Biochemist: Which surface of the target, a dihydrofolate reductase from Verrucomicrobiota, does this 93-residue minibinder cover?

The target sequence is MPRLIAIVAMSSNRVIGRDGTLPWHFPEDLKFFKRTTIGHPILMGRTTFESIGRPLPGRQNVVLSRTMEPREGITVIRDVSELAQVCPDAETVFVIGGAQVYAELLPKCGGLYLTWIEQAYEGDTFLPAFEHLFELKEVLEKTEALEFRYYEKK

The starting binder is MERLFRRIFSNFAFFLFGDDDPRMERLSDEELEEIAEAFREFLEDFFEEARRRGGFSEESLRERAARLFEENYPEHADILLEPFDAAIEAARR

In silico complex, binder last:
Amino acid sequence: MPRLIAIVAMSSNRVIGRDGTLPWHFPEDLKFFKRTTIGHPILMGRTTFESIGRPLPGRQNVVLSRTMEPREGITVIRDVSELAQVCPDAETVFVIGGAQVYAELLPKCGGLYLTWIEQAYEGDTFLPAFEHLFELKEVLEKTEALEFRYYEKK
Amino acid sequence: MERLFRRIFSNFAFFLFGDDDPRMERLSDEELEEIAEAFREFLEDFFEEARRRGGFSEESLRERAARLFEENYPEHADILLEPFDAAIEAARR
């Protein structure tokens, strides 16, 4: 079973999405996401996959969905227990959203990369509570607007 | 209109910065940020005009985006249309 690590950007008022996408534009966060996940499988819900609109290159794209049909370029699983079979060589799988996937899988994650955004945003999608599961291990980088944090499972 | 604008821009930006397309590596971070800002301004103007006209066509949006890229970024115009097309496809959802 590969190690699950969540990665997410969250505003000061816990927003992670609005209308199926991000309400902010922070290129440094997108670059951090790319360099952190590249070379590893990424695991997402159907809604997140549809928001991205295509498989992300350089990463095995795994979609957790009860109903989604198999498609070229992605791996569809019905339950997270299937990860060992579909990602046999992976040491780490990154959980990249959305809110329901985080709610289900954060209790099973060994770590969490959180990009803290020092501003409140209007949104309709929020990160589930995680602070009881994880402790802050390291602040990786700070910018004017962002703080890149790594949390480890308690 | 604001929701659609935000979805298109967000997906375009994700293609430029969050993807691993090797063609984007030929551009510096500064160039990519300039392109993203130019595209944002283009979308603002396009959708403001669409609001006044009571609508728009995706074909018109694409033609004008292609012209933006060809006129301002001729060395990269062909590779920028792919992230544009991907952004439109994703925004339909």
């Amino acid at each position: 079973m590969p190690r699950l690590i969540a990665i997410v950007a969250m505003s000061s008022n816990r927003v992670i999405g609005r209308d199926g996408t991000l309400p902010w534009h922070f290129p440094e966060d997108l670059k951090f996401f790319k360099r952190t996940t590249i070379g590893h499988p990424i695991l997402m819900g159907r809604t997140t996959f549809e928001s991205i609109g295509r498989p992300l290159p350089g990463r095995q794209n795994v979609v957790l969905s009860r109903t989604m049909e198999p498609r070229e370029g992605i791996t569809v699983i019905r339950d997270v227990s299937e990860l060992a079979q579909v990602c046999p060589d992976a040491e780490t799988v990154f959980v990249i959203g959305g809110a329901q996937v985080y709610a289900e899988l954060l209790p099973k994650c060994g770590g969490l990369y959180l990009t803290w955004i020092e501003q409140a945003y209007e949104g309709d999608t929020f990160l589930p509570a995680f602070e009881h599961l994880f402790e802050l291990k390291e602040v990786l980088e700070k910018t004017e607007a962002l703080e890149f944090r790594y949390y480890e499972k308690k | 209109m604001e929701r659609l604008f935000r979805r298109i821009f967000s997906n375009f930006a994700f293609f430029l910065f969050g993807d691993d397309d090797p063609r984007m590596e030929r551009l510096s971070d500064e160039e990519l940020e300039e392109i993203a800002e130019a595209f944002r301004e283009f979308l603002e103007d396009f959708f403001e005009e669409a609001r006044r006209r009571g609508g728009f066509s995706e074909e018109s949006l694409r033609e004008r985006a292609a012209r933006l890229f060809e006129e301002n970024y001729p060395e990269h115009a062909d590779i920028l249309l792919e992230p544009f097309d991907a952004a439109i496809e994703a925004a339909r959802r």

Structural biologist: Mostly loops and adjoining helices, around target residues 18 to 34 and 50 to 59. The patch has hydrophobic residues such as Leu30, Phe33 and Leu56, along with basic ones such as Lys31, Arg54 and Arg59. The binder lays its first helix across it, with its third helix alongside. All structures and binding outcomes here are computed predictions, with no experimental measurement behind them.

Biochemist: What happens in the first step, with the binder edits Phe17Met + Asp20Glu?

Structural biologist: The calculation strongly disfavors them. Phe17, in the first helix, rests against target His25, Pro27, Leu30 and Lys31, while loop residue Asp20 touches target Ile38. The edited binder cannot be placed reliably, so there are no new contacts to compare.

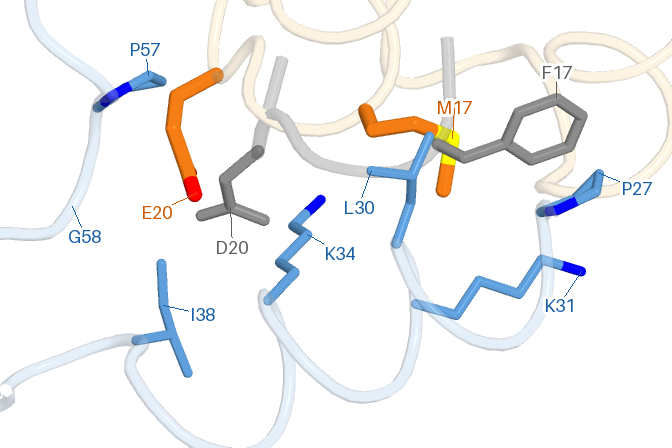
Phe17Met + Asp20Glu near target Pro27, Leu30, Lys31 and Ile38, with old side chains gray, new ones orange and target residues blue. In every panel, a dashed line is a polar contact in that particular model; the text counts only contacts that most of the models share.

Biochemist: And Asn11Glu + Asp29Tyr?

Structural biologist: That is predicted to be highly deleterious. Asn11 only grazes target Ser51, but Asp29, in the third helix, forms a salt bridge with target Lys31. Tyrosine cannot supply that charge, which may matter, although no dependable complex emerges to show it.

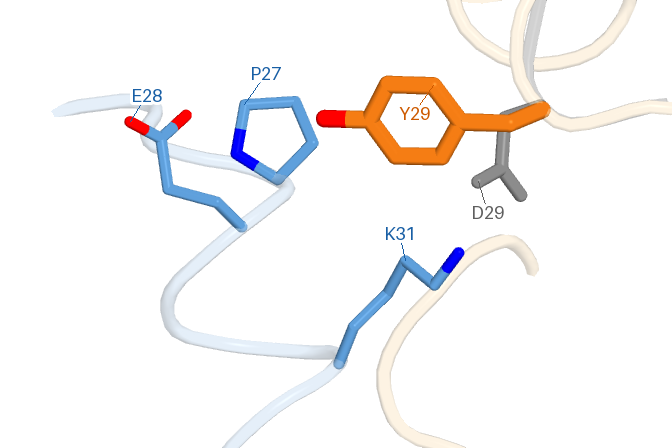
Asp29Tyr beside target Pro27, Glu28 and Lys31.

Biochemist: How does Phe17Val + Ala36Met fare?

Structural biologist: It is strongly disfavored, again with no trustworthy placement. Valine is short and branches close to the backbone, so it probably cannot cover the surface that the ring does. Ala36, in the third helix, only brushes target His25, and what methionine does there is unknown.

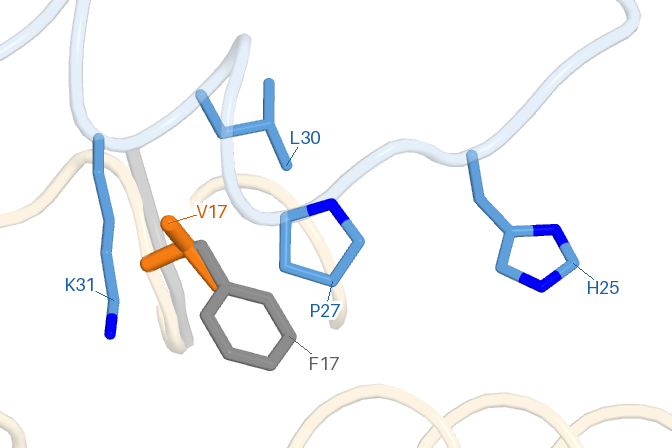
Phe17Val with target His25, Pro27, Leu30 and Lys31.

Biochemist: What about Phe17Ile + Arg93Tyr?

Structural biologist: The prediction is strongly deleterious. The edits replace the ring at 17 and the terminal arginine lying against target Glu50 and Gly53, and the binder's position becomes uncertain. Methionine, valine and isoleucine together suggest that hydrophobicity alone is insufficient at 17, though each comes with a second edit.

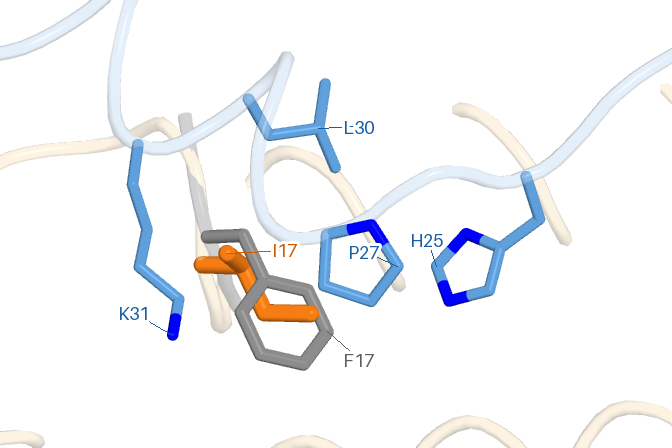
Phe17Ile with target His25, Pro27, Leu30 and Lys31.

Biochemist: Still from the starting sequence, what does Arg3Lys + Gly18Gln do?

Structural biologist: It is strongly favored by the calculation and becomes the working design. Lys3 touches target Asp19 as arginine did. Gly18 offers only a backbone hydrogen bond to target Arg59. Glutamine keeps that, adds hydrogen bonds to Arg59 and the target's Leu30 backbone, and lies against target Phe33, Lys34 and Leu56. Its amide can both donate and accept hydrogen bonds, making it the likelier contributor, though it is not tested alone.

Elsewhere, binder Asn11 gains hydrogen bonds to target Thr21 and Ser51, while binder Asp19 loses its salt bridge to target Arg54.

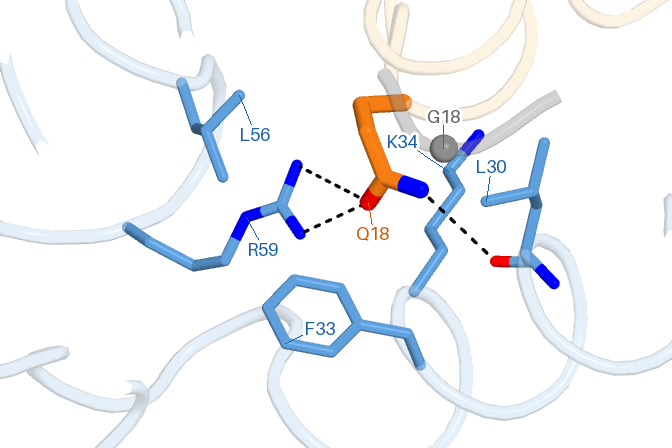
Gly18Gln among target Leu30, Phe33, Lys34, Leu56 and Arg59.

Biochemist: How does Phe9Leu + Asp29Glu compare with that?

Structural biologist: It is disfavored. Leu9, in the first helix, loses phenylalanine's contact with target His25. Glu29 still touches target Lys31 but no longer forms the salt bridge, perhaps because the longer side chain misplaces the charge. The bridge from binder Asp85 to target Arg54 also disappears.

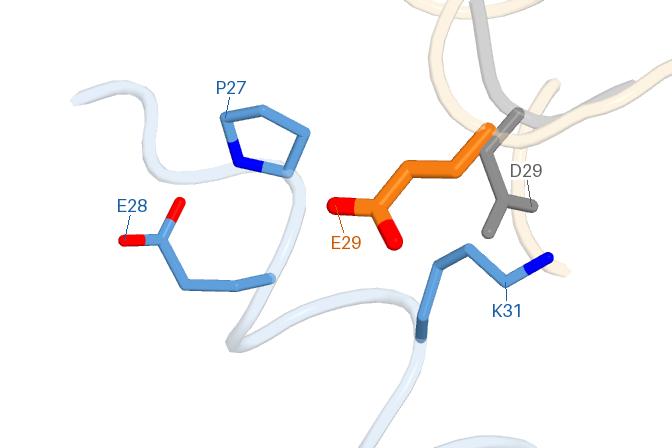
Asp29Glu beside target Pro27, Glu28 and Lys31.

Biochemist: And Phe17Tyr + Arg93Gln?

Structural biologist: This pair is predicted to be beneficial and is carried forward. Tyrosine preserves the aromatic packing against target Pro27, Leu30 and Lys31. Gln93 stays against target Glu50, without the salt bridge arginine makes in the previous working design. The contacts do not explain the gain.

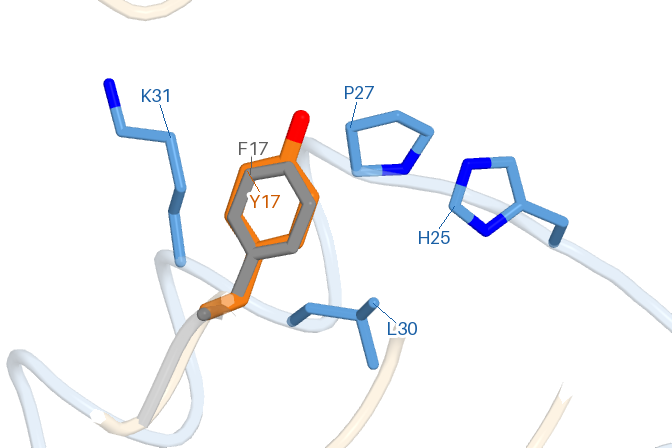
Phe17Tyr with target His25, Pro27, Leu30 and Lys31.

Biochemist: What comes of Asn11His + Phe14Leu, both in the first helix?

Structural biologist: The calculation disfavors it. Phe14 spans target Leu30, Phe33, Ile52 and Leu56, whereas leucine reaches only Ile52 and Leu56. His11 keeps the hydrogen bond to the target's Ser51 backbone but loses the one to Thr21. Poorer filling of the hydrophobic patch is a plausible cause.

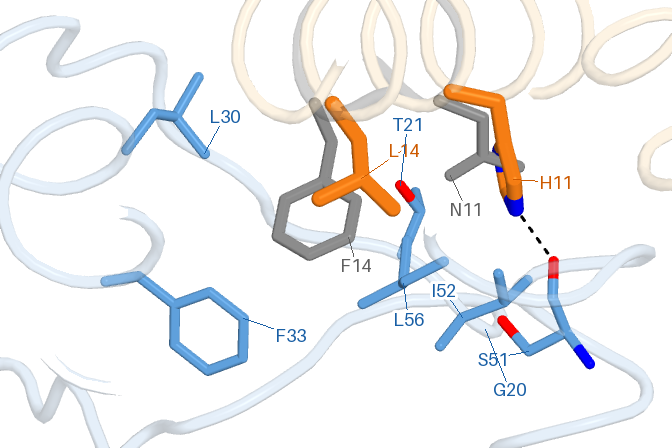
Asn11His + Phe14Leu near target Thr21, Leu30, Phe33, Ser51, Ile52 and Leu56.

Biochemist: What about Ala13Leu + Ala86Val?

Structural biologist: That is predicted to be deleterious. Leu13 settles against target His25, which alanine hardly reaches, and Val86, in the fifth helix, adds target Gly53 to its contact with Arg54. However, binder Phe15 loses target Pro55 and Pro57, and binder Asp85 loses its packing against Arg54. The added bulk may shift neighboring side chains off the target.

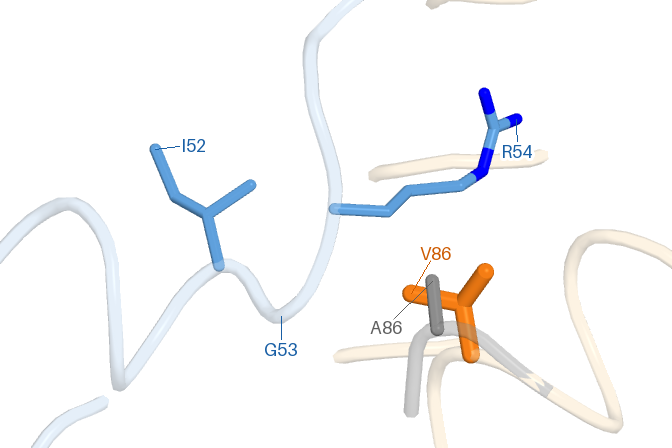
Ala86Val beside target Ile52, Gly53 and Arg54.

Biochemist: And Ala86Leu + Glu89Arg, in that same fifth helix?

Structural biologist: It is also disfavored. Leu86 touches target Arg54 as alanine does, while Arg89 retains little of glutamate's contact with target Gly53. Binder Phe15 again loses the target prolines. Crowding at 86 could be responsible, as could positive charge near Arg54.

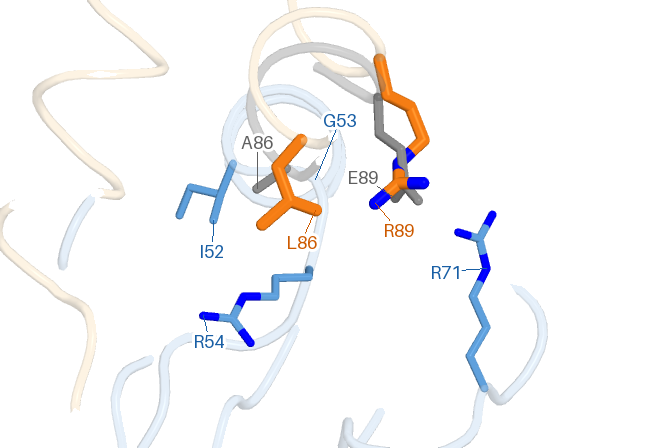
Ala86Leu + Glu89Arg near target Ile52, Gly53, Arg54 and Arg71.

Biochemist: How does Asp19Ser + Ala36Val fare?

Structural biologist: The calculation favors it, and both edits join the working design. In the binder's loop, Ser19 keeps aspartate's backbone hydrogen bond to target Lys34. Val36 rests on target His25, where alanine has no steady contact, and binder Glu33 gains target Pro27, although binder Phe9 leaves His25. Closer packing of the third helix may account for the gain, but the edits are not separated.

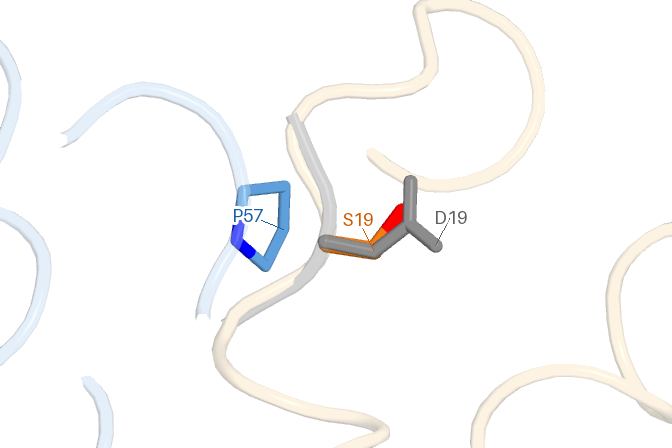
The binder's Asp19Ser near target Pro57.

Biochemist: What does Glu63Arg + Arg67Ala do?

Structural biologist: It is predicted to be neutral and is not kept. These fourth-helix positions make no lasting contact with the target before or after, which fits the result.

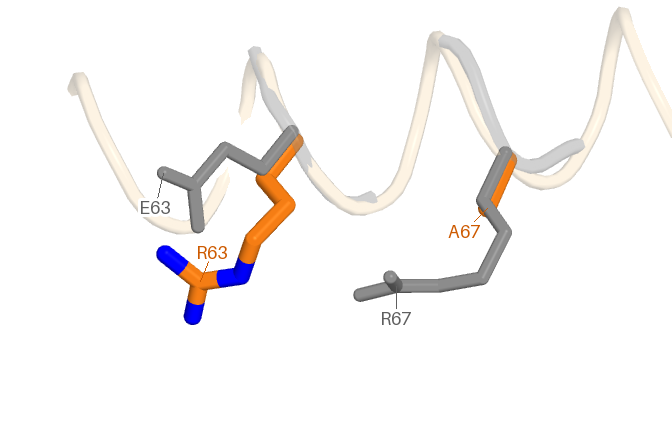
Glu63Arg + Arg67Ala, with no target residue close enough to be drawn.

Biochemist: And Asn11Ala + Glu44Asp?

Structural biologist: The prediction is neutral again, so the working design stays. Position 44 has no steady target contact either way. Ala11 gives up the hydrogen bonds to target Thr21 and Ser51, and merely skims Ser51 and Ile52. Those bonds apparently add little, perhaps because they only replace bonds to water.

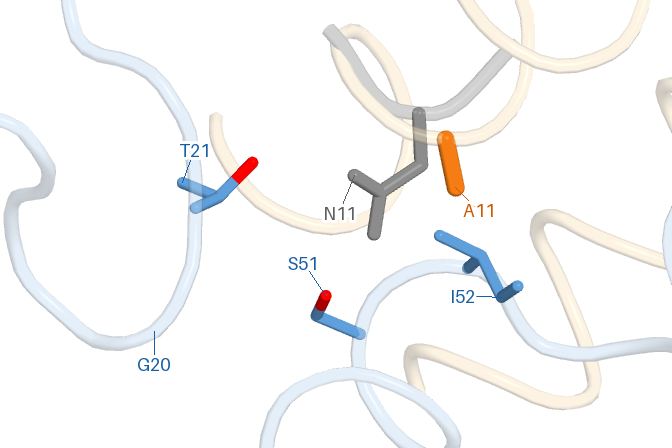
Asn11Ala near target Gly20, Thr21, Ser51 and Ile52.

Biochemist: What about Tyr17Glu + Gln93Met?

Structural biologist: That step is strongly disfavored. Glu17 gains a salt bridge to target Lys31 and a backbone hydrogen bond to target Lys34, but loses the ring's contact with target Pro27. Met93 touches target Glu50 as glutamine does. Binder Ser10, Asn11 and Phe15 lose contacts too. A charge pair seems a poor substitute for aromatic packing here.

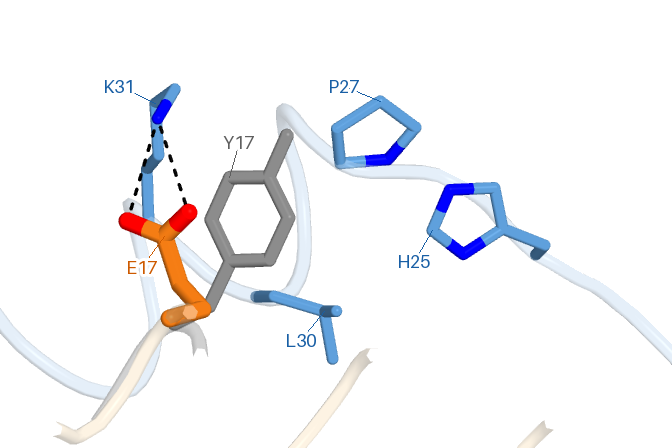
Tyr17Glu with target His25, Pro27, Leu30 and Lys31.

Biochemist: How does Phe15Tyr + Ala86Arg compare?

Structural biologist: It is predicted to be deleterious. Phe15 lies along the target loop from Arg54 to Pro57, while tyrosine keeps only Leu56. Arg86 gains a hydrogen bond to the target's Pro55 backbone but brings its positive charge close to target Arg54. Either a poorly accommodated hydroxyl or the bulk and charge of arginine could explain it.

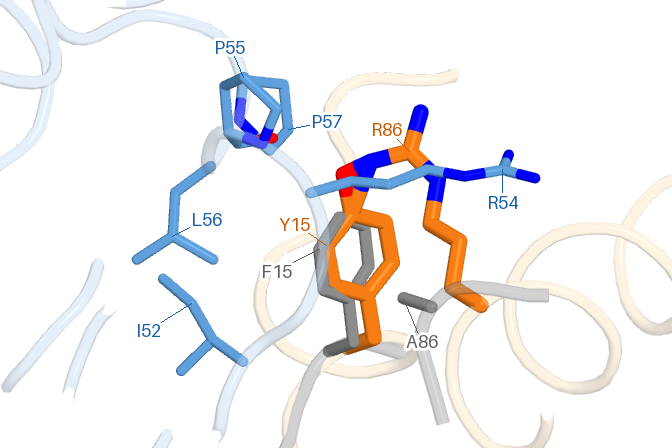
Phe15Tyr + Ala86Arg beside target Arg54, Pro55, Leu56 and Pro57.

Biochemist: And Gln18Gly + Asp85Phe?

Structural biologist: The calculation strongly disfavors it. Gly18 retains only the backbone hydrogen bond to target Arg59, and Phe85 loses aspartate's salt bridge and packing with target Arg54. This agrees with an important role for Gln18, though the edit at 85 may share the cost.

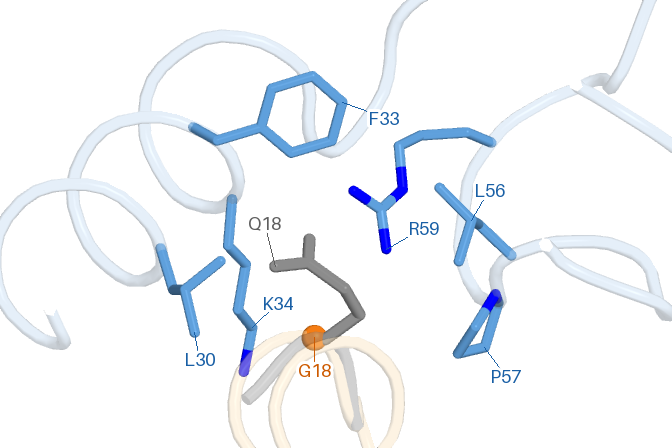
Gln18Gly among target Leu30, Phe33, Lys34, Leu56 and Arg59.

Biochemist: What happens with Arg7Asp + Asp85Glu?

Structural biologist: It is disfavored. Arg7, in the first helix, hydrogen-bonds to the backbone of target Asp19, whereas Asp7 leans on target Thr21, and binder Ser10 and Asn11 lose their bonds to that threonine. Glu85 scarcely reaches target Arg54, which pairs with binder Glu89 instead. As at 29, an acid's length may matter as well as its charge.

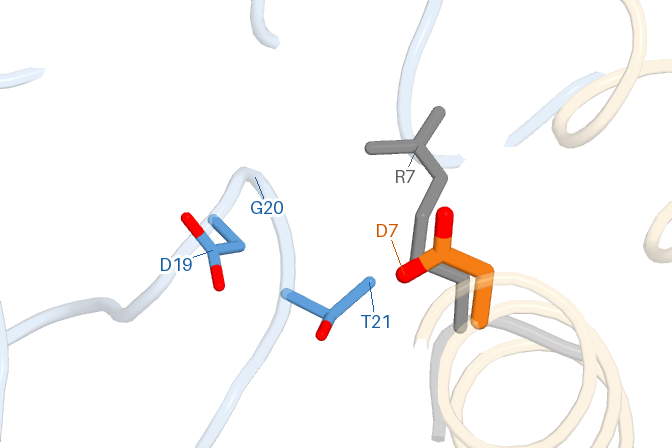
Arg7Asp near target Asp19, Gly20 and Thr21.

Biochemist: Which design is best overall?

Structural biologist: The one carrying Arg3Lys + Phe17Tyr + Gly18Gln + Asp19Ser + Ala36Val + Arg93Gln. The calculation strongly favors it over the start, and its interface is predicted with confidence.

Its sequence is MEKLFRRIFSNFAFFLYQSDDPRMERLSDEELEEIVEAFREFLEDFFEEARRRGGFSEESLRERAARLFEENYPEHADILLEPFDAAIEAARQ

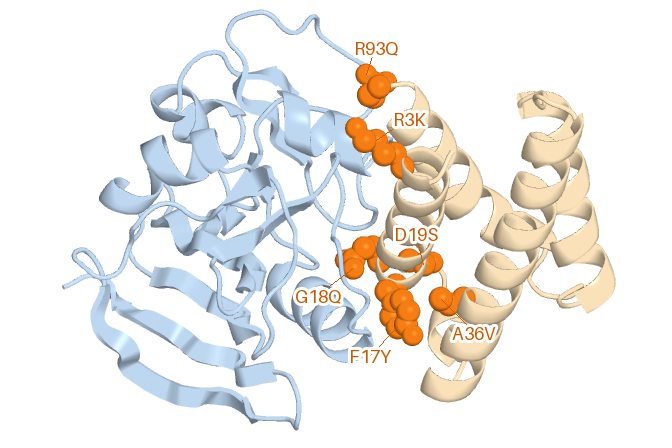
The whole final complex, with the target pale blue, the binder pale orange and side chains that differ from the start as orange spheres.

Biochemist: So what does this target want from a binder?

Structural biologist: Because the edits come in pairs, preferences at single positions are inferences. The predictions favor a first helix that carries the interface: phenylalanine at 14 against target Leu30, Phe33, Ile52 and Leu56, phenylalanine at 15 along the target's Arg54 to Pro57 loop, and an aromatic ring at 17 over target Pro27, Leu30 and Lys31. Beside these, they favor glutamine at 18, bonding to target Arg59 and the Leu30 backbone.

Around that center, they favor aspartates at 29 and 85 facing target Lys31 and Arg54, valine at 36 against target His25, and small residues at 13 and 86. Binder positions 11, 44, 63 and 67 tolerate at least some change. The predictions argue against removing the rings at 14 or 17, returning to glycine at 18, lengthening the aspartates, or putting bulk or positive charge beside target Arg54.